User: The target is the TUDOR domain-containing hypervirulence associated protein from the Pseudomonas syringae group, or possibly one domain of it. The binder is a nanobody.

Target sequence: MTTAFNVGDAVRWNSEAGEIHGKVSKVHVKDVTFMGKHRPASKDAPQYEVKSDKTGHSALHHEGALEHA

Starting binder: QVQLQESGGGLVQAGGSLRLSCAASGHTSSIEITGWFRQAPGKEREFVGAIDWSGEETSYADSVKDRFTISRDNAKNTVYLEMNNLKPEDTAVYYCAASRDLLIDVRTASKYDYWGQGTQVTVSS

Here is the predicted structure of the unmutated complex.
Amino acid sequence: MTTAFNVGDAVRWNSEAGEIHGKVSKVHVKDVTFMGKHRPASKDAPQYEVKSDKTGHSALHHEGALEHA
Amino acid sequence: QVQLQESGGGLVQAGGSLRLSCAASGHTSSIEITGWFRQAPGKEREFVGAIDWSGEETSYADSVKDRFTISRDNAKNTVYLEMNNLKPEDTAVYYCAASRDLLIDVRTASKYDYWGQGTQVTVSS
């Protein structure tokens, strides 16, 4: 599996509250449903669950929304 | 370990507005999804809407879409349900609920880990 991010990687992303630092907690390589909305996912275009270091709260993001921290 | 308390219920005339609050306490960092449900007498509990912790994603039942808005104030650990253009069929006990899991079927009550005691909303014609 050649994903851009792996579980445990330190990452950063933007939210309405500003830039968030955290870690990848799960890599989804099959479609998921989030808040009643279908989110396509594949090995080539995963959906990443990420967890904030500061708050412990999670978000779901595609590769383009994340940067290595 | 998480406590939820609804407030803001009451009697309101049809066409009116009301805002409910769901205050969370305890281990609130574990909450990923907060949902609102309601139950009218003699009916099954039904989904109203849900919001994720960031406030960036929401979901609504079709029956309340465009009339109800869910928002949150993270500084207060509180989720709000703003209800506009209320109708007698909106009369129910309203419950807030919270899930520790981000990826749940938000419309399914059994997926929620914590529940409030409920607050009564009565809409007169």
């Amino acid at each position: 599996m050649t994903t851009a991010f792996n579980v445990g990687d330190a990452v950063r992303w933007n939210s309405e509250a500003g830039e968030i630092h955290g870690k990848v907690s799960k890599v989804h390589v099959k479609d998921v449903t989030f808040m009643g909305k279908h989110r396509p996912a594949s090995k080539d275009a995963p959906q990443y669950e990420v967890k904030s270091d500061k708050t412990g709260h999670s978000a779901l993001h595609h590769e383009g929304a994340l940067e290595h921290a | 370990q998480v406590q939820l308390q609804e407030s803001g219920g009451g009697l309101v005339q049809a066409g009116g507005s009301l805002r409910l609050s769901c205050a969370a306490s305890g281990h609130t960092s574990s909450i990923e999804i907060t949902g609102w449900f309601r139950q009218a007498p003699g009916k099954e509990r039904e989904f109203v809407g849900a919001i994720d912790w960031s406030g960036e994603e929401t979901s609504y039942a079709d029956s309340v879409k465009d009339r109800f808005t869910i928002s949150r104030d993270n500084a207060k650990n509180t989720v709000y349900l703003e209800m506009n253009n209320l109708k007698p069929e909106d009369t129910a006990v309203y419950y807030c609920a919270a899930s520790r899991d981000l990826l749940i079927d938000v419309r399914t009550a059994s997926k929620y880990d914590y529940w409030g005691q409920g607050t009564q909303v009565t809409v007169s014609s």

Where is the site?

Advisor: It spans target strands bearing His28, Val32 to Phe34, Arg39, Glu49, Lys51 and Gly56 to Leu60, plus loop residues including Glu16, Met35 and Thr55. Numbering is sequential along each chain, without antibody conventions. All structures and binding changes here are computed, and none is confirmed by measurement.

User: What verdict would you give E56D in the binder's CDR2?

Advisor: Neutral; predicted binding is flat, so the parent sequence, the best design so far, stays. Glu56 rests against target Glu16 despite their like charges. The shorter Asp loses that packing and keeps the unfavourable charge pairing.

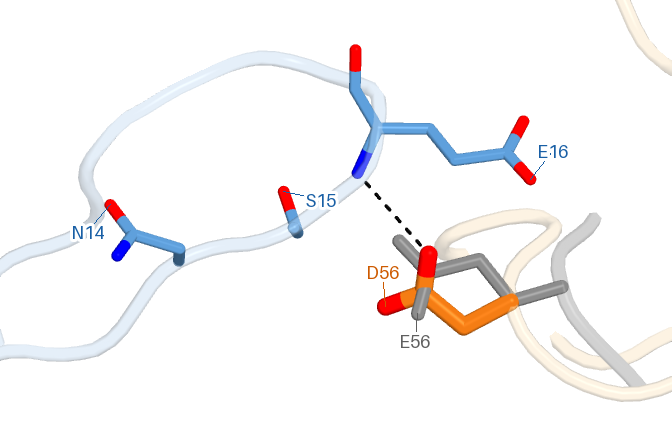
E56D beside target Asn14, Ser15 and Glu16, with the old side chain gray, the new one orange and target residues blue. These views use one predicted model apiece and draw its polar contacts as dashes; the text follows the consensus of the predictions, so the two can differ.

User: Should D52L+L103D bind worse than the parent sequence?

Advisor: Yes, it is predicted to, and is dropped. In CDR2, Leu52 keeps Asp52's contact with target Phe34 and adds Met35. In CDR3, Asp103 gives up Leu103's packing against target His28, Val32 and Phe34. Charge probably suits that largely nonpolar patch poorly, but other contacts shift too, and neither substitution is isolated.

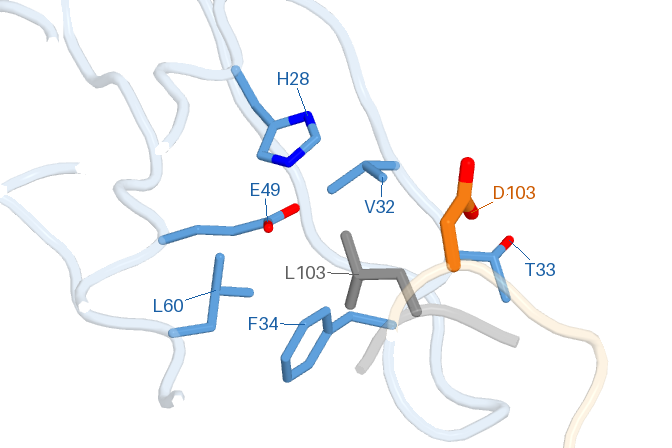
L103D with target His28, Val32, Thr33, Phe34, Glu49 and Leu60.

User: Is E57L in CDR2 a downgrade?

Advisor: Yes, a predicted downgrade. Leu still lies against target Phe34 and Met35, but cannot form Glu57's salt bridges to target Lys37 and Arg39. An acid seems better suited beside those positive charges.

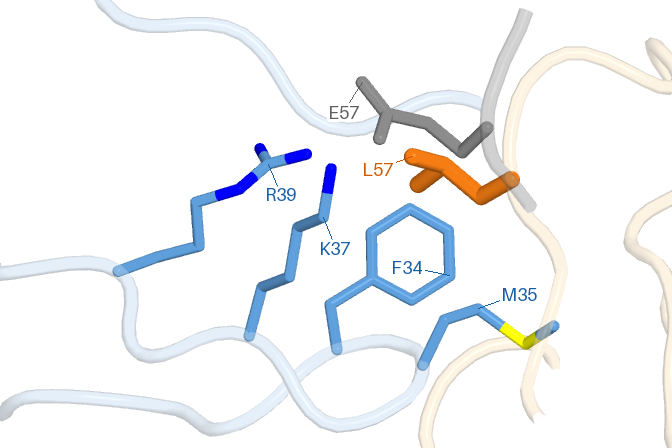
E57L with target Phe34, Met35, Lys37 and Arg39.

User: How would you judge L103N?

Advisor: Very unfavourable; predicted binding falls sharply. The mutant has no reliable pose to read contacts from. Asn is about Leu's size but polar, suggesting that the target patch around Val32 and Phe34 needs a hydrophobic partner.

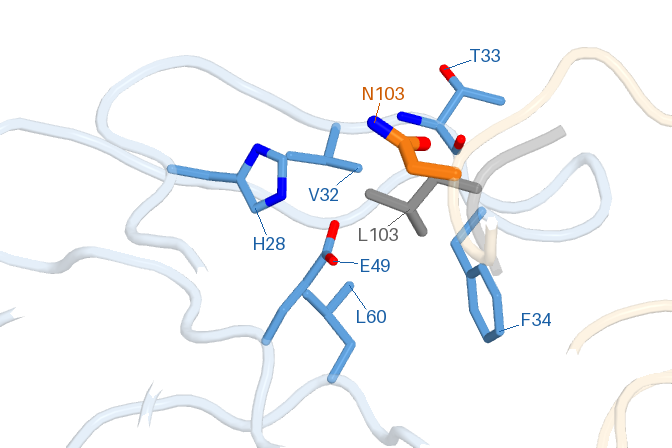
L103N with target His28, Val32, Thr33, Phe34, Glu49 and Leu60.

User: Should L103V bind worse than the parent sequence?

Advisor: No, it is predicted to bind better, and becomes the parent sequence. Val keeps target His28 and trades Val32 and Phe34 for Glu49 and Leu60. A smaller side chain that is still hydrophobic may seat more comfortably.

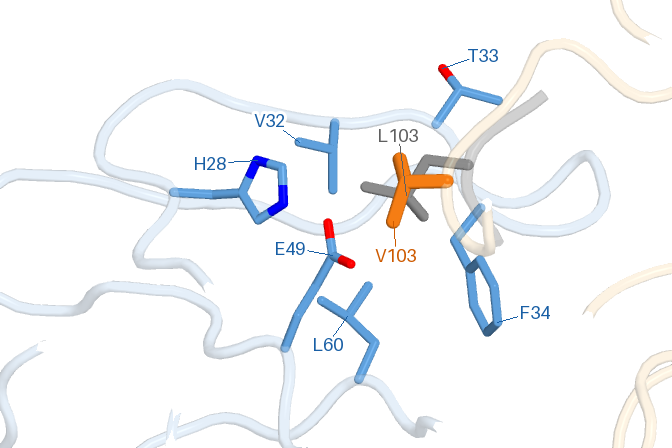
L103V with target His28, Val32, Thr33, Phe34, Glu49 and Leu60.

User: Would W53Q+E56V, both in CDR2, be a step down?

Advisor: Yes, in the predictions. Trp53 covers target Thr55 and His57 and hydrogen-bonds to the latter, whereas Gln only packs against His57. Val56 removes the repulsion with target Glu16, but also the packing and a hydrogen bond to its backbone. Either substitution could be responsible.

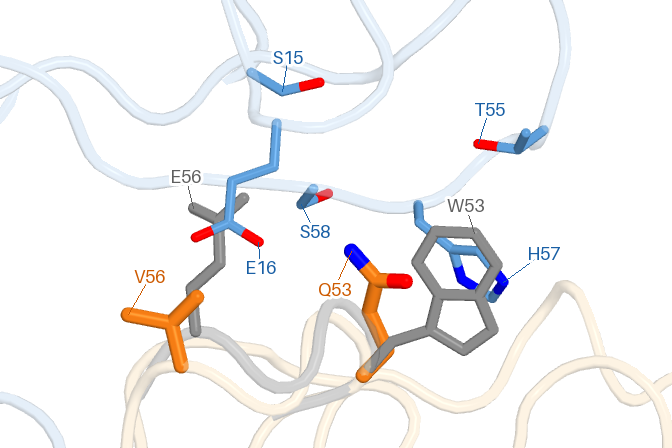
W53Q+E56V with target Ser15, Glu16, Thr55, His57 and Ser58.

User: What is your verdict on E32T in CDR1?

Advisor: Strongly unfavourable; computed binding drops a long way. Glu32 lies against target His57 and Ser58, hydrogen-bonding to Ser58's backbone and side chain. Thr only grazes Ser58, probably lacking both the reach and the carboxylate for those bonds.

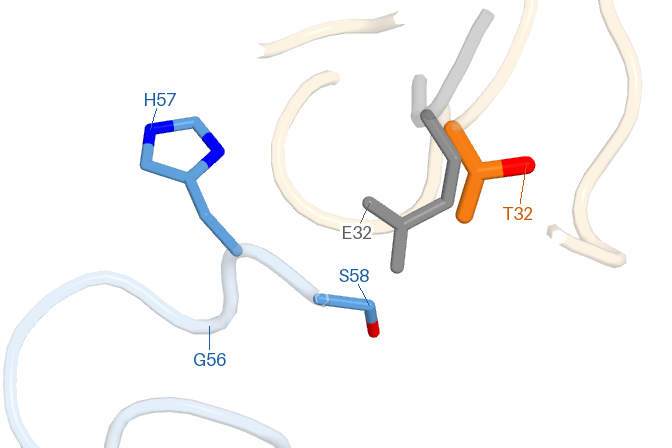
E32T with target Gly56, His57 and Ser58.

User: Should T58I in CDR2 weaken binding?

Advisor: No, predicted binding is about the same, and the parent sequence stays. Thr and Ile both merely brush target Met35, so this side chain seems peripheral.

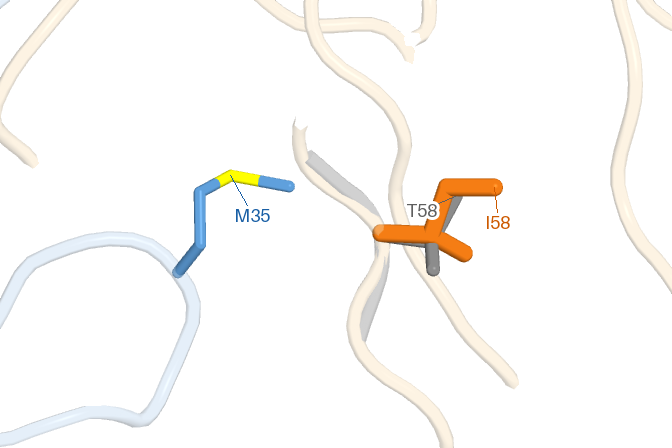
T58I with target Met35.

User: Does S54G in CDR2 count as a downgrade?

Advisor: No, it is a predicted upgrade and is carried forward. Ser54 has no lasting target contact, while Gly comes just within reach of target His57 and Ser58. Binder Asp52 gains packing with target Phe34, and binder Leu102 with target Glu49, though Trp53's hydrogen bond and Glu57's salt bridge to target Lys37 go. Losing the side chain may let the loop settle differently.

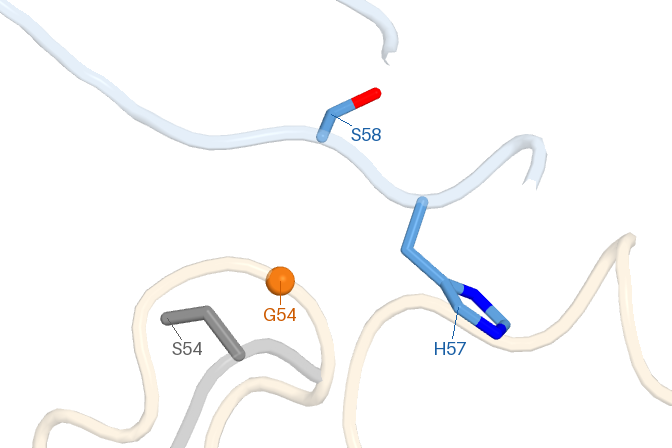
S54G with target His57 and Ser58, the old binder laid onto the new pose.

User: How would you rate E57W?

Advisor: Very unfavourable; predicted binding is much weaker. Glu57 packs against target Phe34 and pairs with Arg39, but the mutant cannot be placed with confidence. Lost charge and added bulk may both contribute.

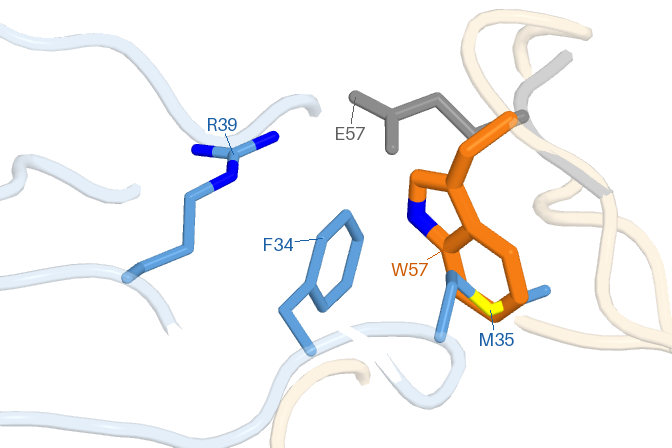
E57W with target Phe34, Met35 and Arg39, the mutant laid onto the earlier design's pose.

User: Should L102I+I104N in CDR3 bind worse than the parent sequence?

Advisor: Yes, far worse, by prediction. Ile102 keeps Leu102's contacts with target Phe34, Glu49, Ser58 and Ala59 but loses Leu60. Position 104 only skims target Thr33 either way. Binder Asp101 also ends up near the like-charged target Glu49. Altered branching may disturb a snug fit, though Asn104 could matter too.

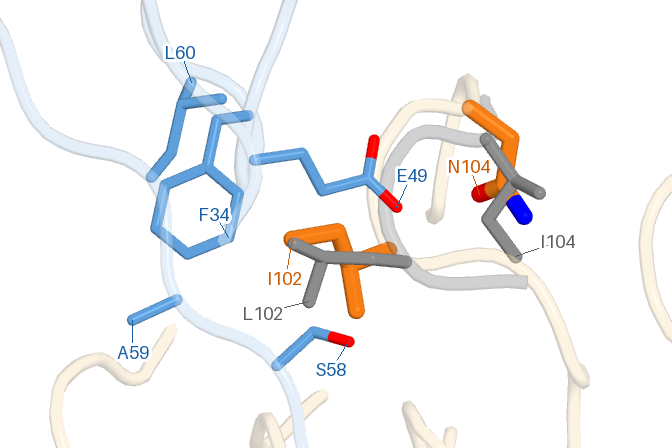
L102I+I104N with target Phe34, Glu49, Ser58, Ala59 and Leu60.

User: Is A50I in CDR2 a step down?

Advisor: Yes, a large predicted one. Ile packs against target Met35, which Ala hardly reaches, but binder Asp52 and Glu57 lose target Phe34, and binder Glu32 loses target His57. The extra bulk seems to displace its neighbours.

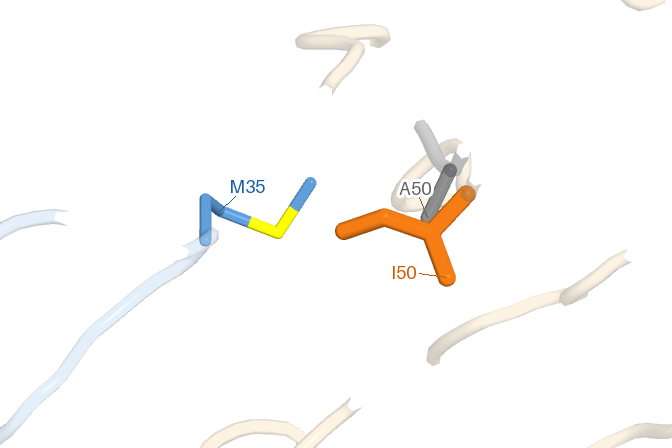
A50I with target Met35.

User: What verdict would you give I31M+E57D?

Advisor: Favourable; predicted binding rises, and both enter the parent sequence. In CDR1, Met31 keeps Ile31's backbone hydrogen bond to target His57. Asp57 loses the salt bridge to target Arg39 but packs against Met35 as well as Phe34, while binder Glu56 regains its contacts with target Glu16. The salt bridge thus looks dispensable, although the negative charge remains. Neither substitution can take sole credit.

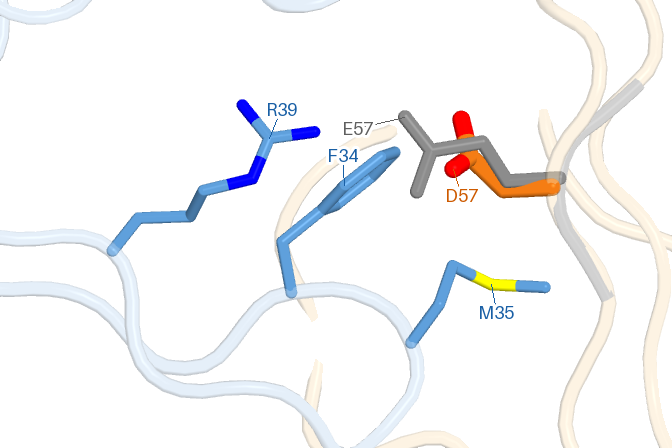
E57D with target Phe34, Met35 and Arg39.

User: Should I51Q+E56D, both in CDR2, lower binding?

Advisor: Yes, that is the prediction. Position 51 has only a glancing contact with target Met35 either way. Asp56 stays against target Glu16 but loses the hydrogen bond to its backbone. E56D alone is neutral in the starting design, which casts suspicion on Gln51, but the parent sequence now differs.

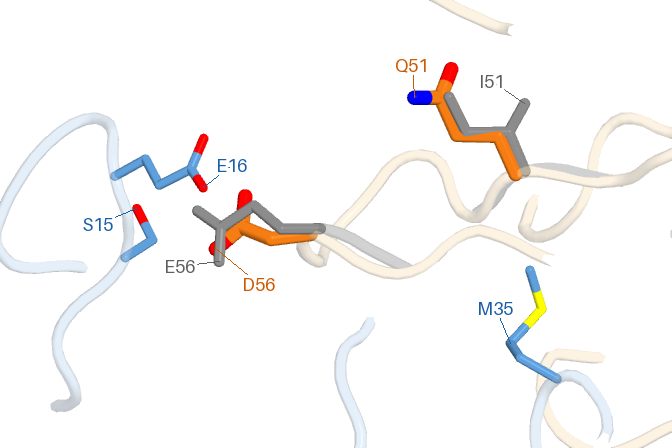
I51Q+E56D with target Ser15, Glu16 and Met35.

User: Would S59W in CDR2 be a downgrade?

Advisor: Yes, a severe one in the model. Ser59 sits against target Met35, and with Trp no dependable pose emerges. There is probably too little room for the large ring.

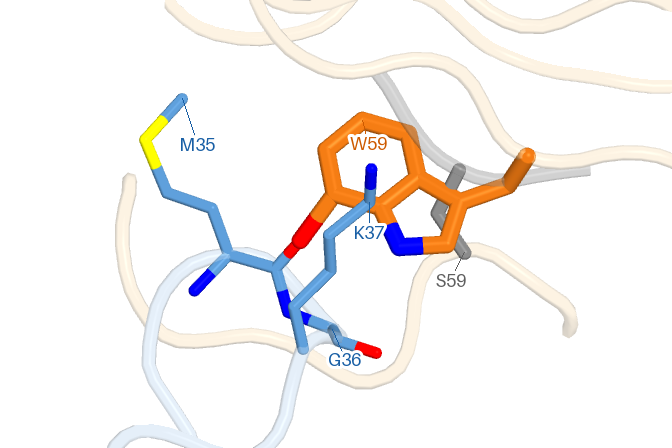
S59W with target Met35, Gly36 and Lys37.

User: How would you judge M31S?

Advisor: Unfavourable; predicted binding goes down. The backbone hydrogen bond to target His57 survives, and binder Val103 even gains target Leu60, so the contacts do not explain the loss.

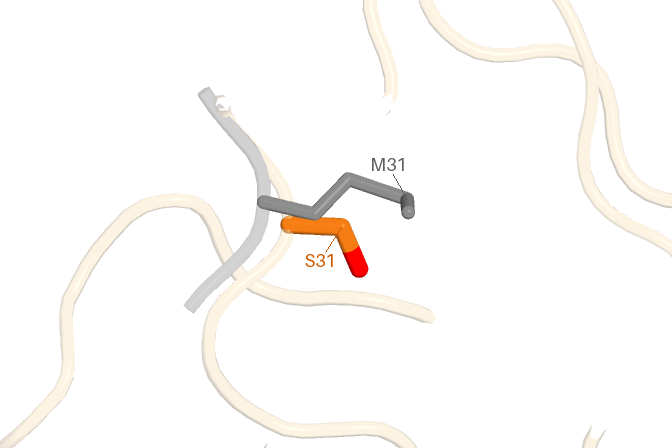
M31S, with no target residue close enough to be drawn.

User: Should I33M+G54D bind worse than the parent sequence?

Advisor: Yes, it is predicted to be much worse. Ile33 in CDR1 lightly touches target Met35, as Gly54 does target His57, Ser58 and Ala59. The mutant has no trustworthy pose. Asp may crowd a spot where Gly outperforms Ser, but Met33 cannot be ruled out.

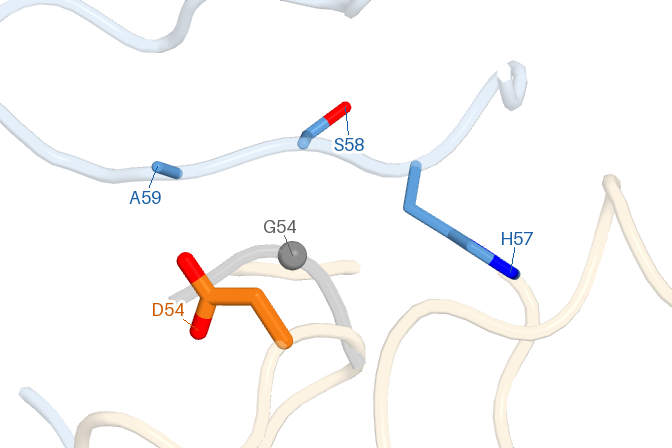
G54D with target His57, Ser58 and Ala59, the mutant laid onto the earlier design's pose.

User: Is S29I+D57Q a downgrade?

Advisor: Yes, a predicted downgrade. In CDR1, Ile29 turns Ser29's faint contact with target Thr55 and Gly56 into packing. Gln57 keeps target Met35 but loses Phe34 and the negative charge. That fits a preference for an acid at 57, without isolating it.

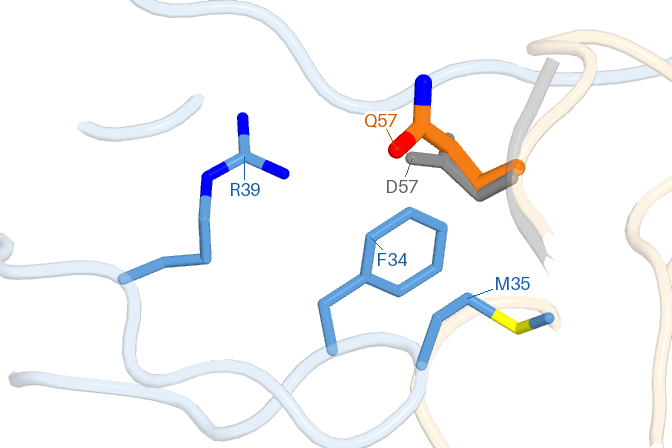
D57Q with target Phe34, Met35 and Arg39.

User: Which design is best overall?

Advisor: The one carrying I31M+S54G+E57D+L103V. It is predicted to bind far better than the start, with a confidently modelled interface.

Its sequence: QVQLQESGGGLVQAGGSLRLSCAASGHTSSMEITGWFRQAPGKEREFVGAIDWGGEDTSYADSVKDRFTISRDNAKNTVYLEMNNLKPEDTAVYYCAASRDLVIDVRTASKYDYWGQGTQVTVSS

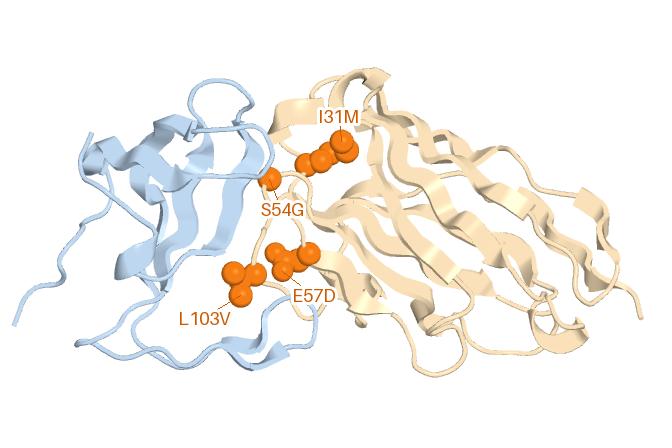
The final complex, with the target pale blue, the binder pale orange and side chains that differ from the start as orange spheres.

User: What does this target want from a binder?

Advisor: The predictions favour a long acid at binder position 32, hydrogen-bonding to target Ser58 and, in the best design, pairing with Lys51. Beside it, the backbone of binder 31 bonds to target His57, with Met preferred over Ser. Binder Trp53 also rests on target His57.

In CDR3, they favour Leu102 against target Phe34, Glu49 and Ser58 to Leu60, and a compact hydrophobic Val103 against target His28 and Glu49. The support for Leu102 and Trp53 comes only from paired substitutions.

In CDR2, they favour Gly54, small residues at 50 and 59 beside target Met35, and an acid at 57 against target Phe34 and Met35, even without a salt bridge. They disfavour polar side chains at 103, shortening Glu32 to Thr, uncharged residues at 57, and bulk at 50 or 59, even where it adds a contact.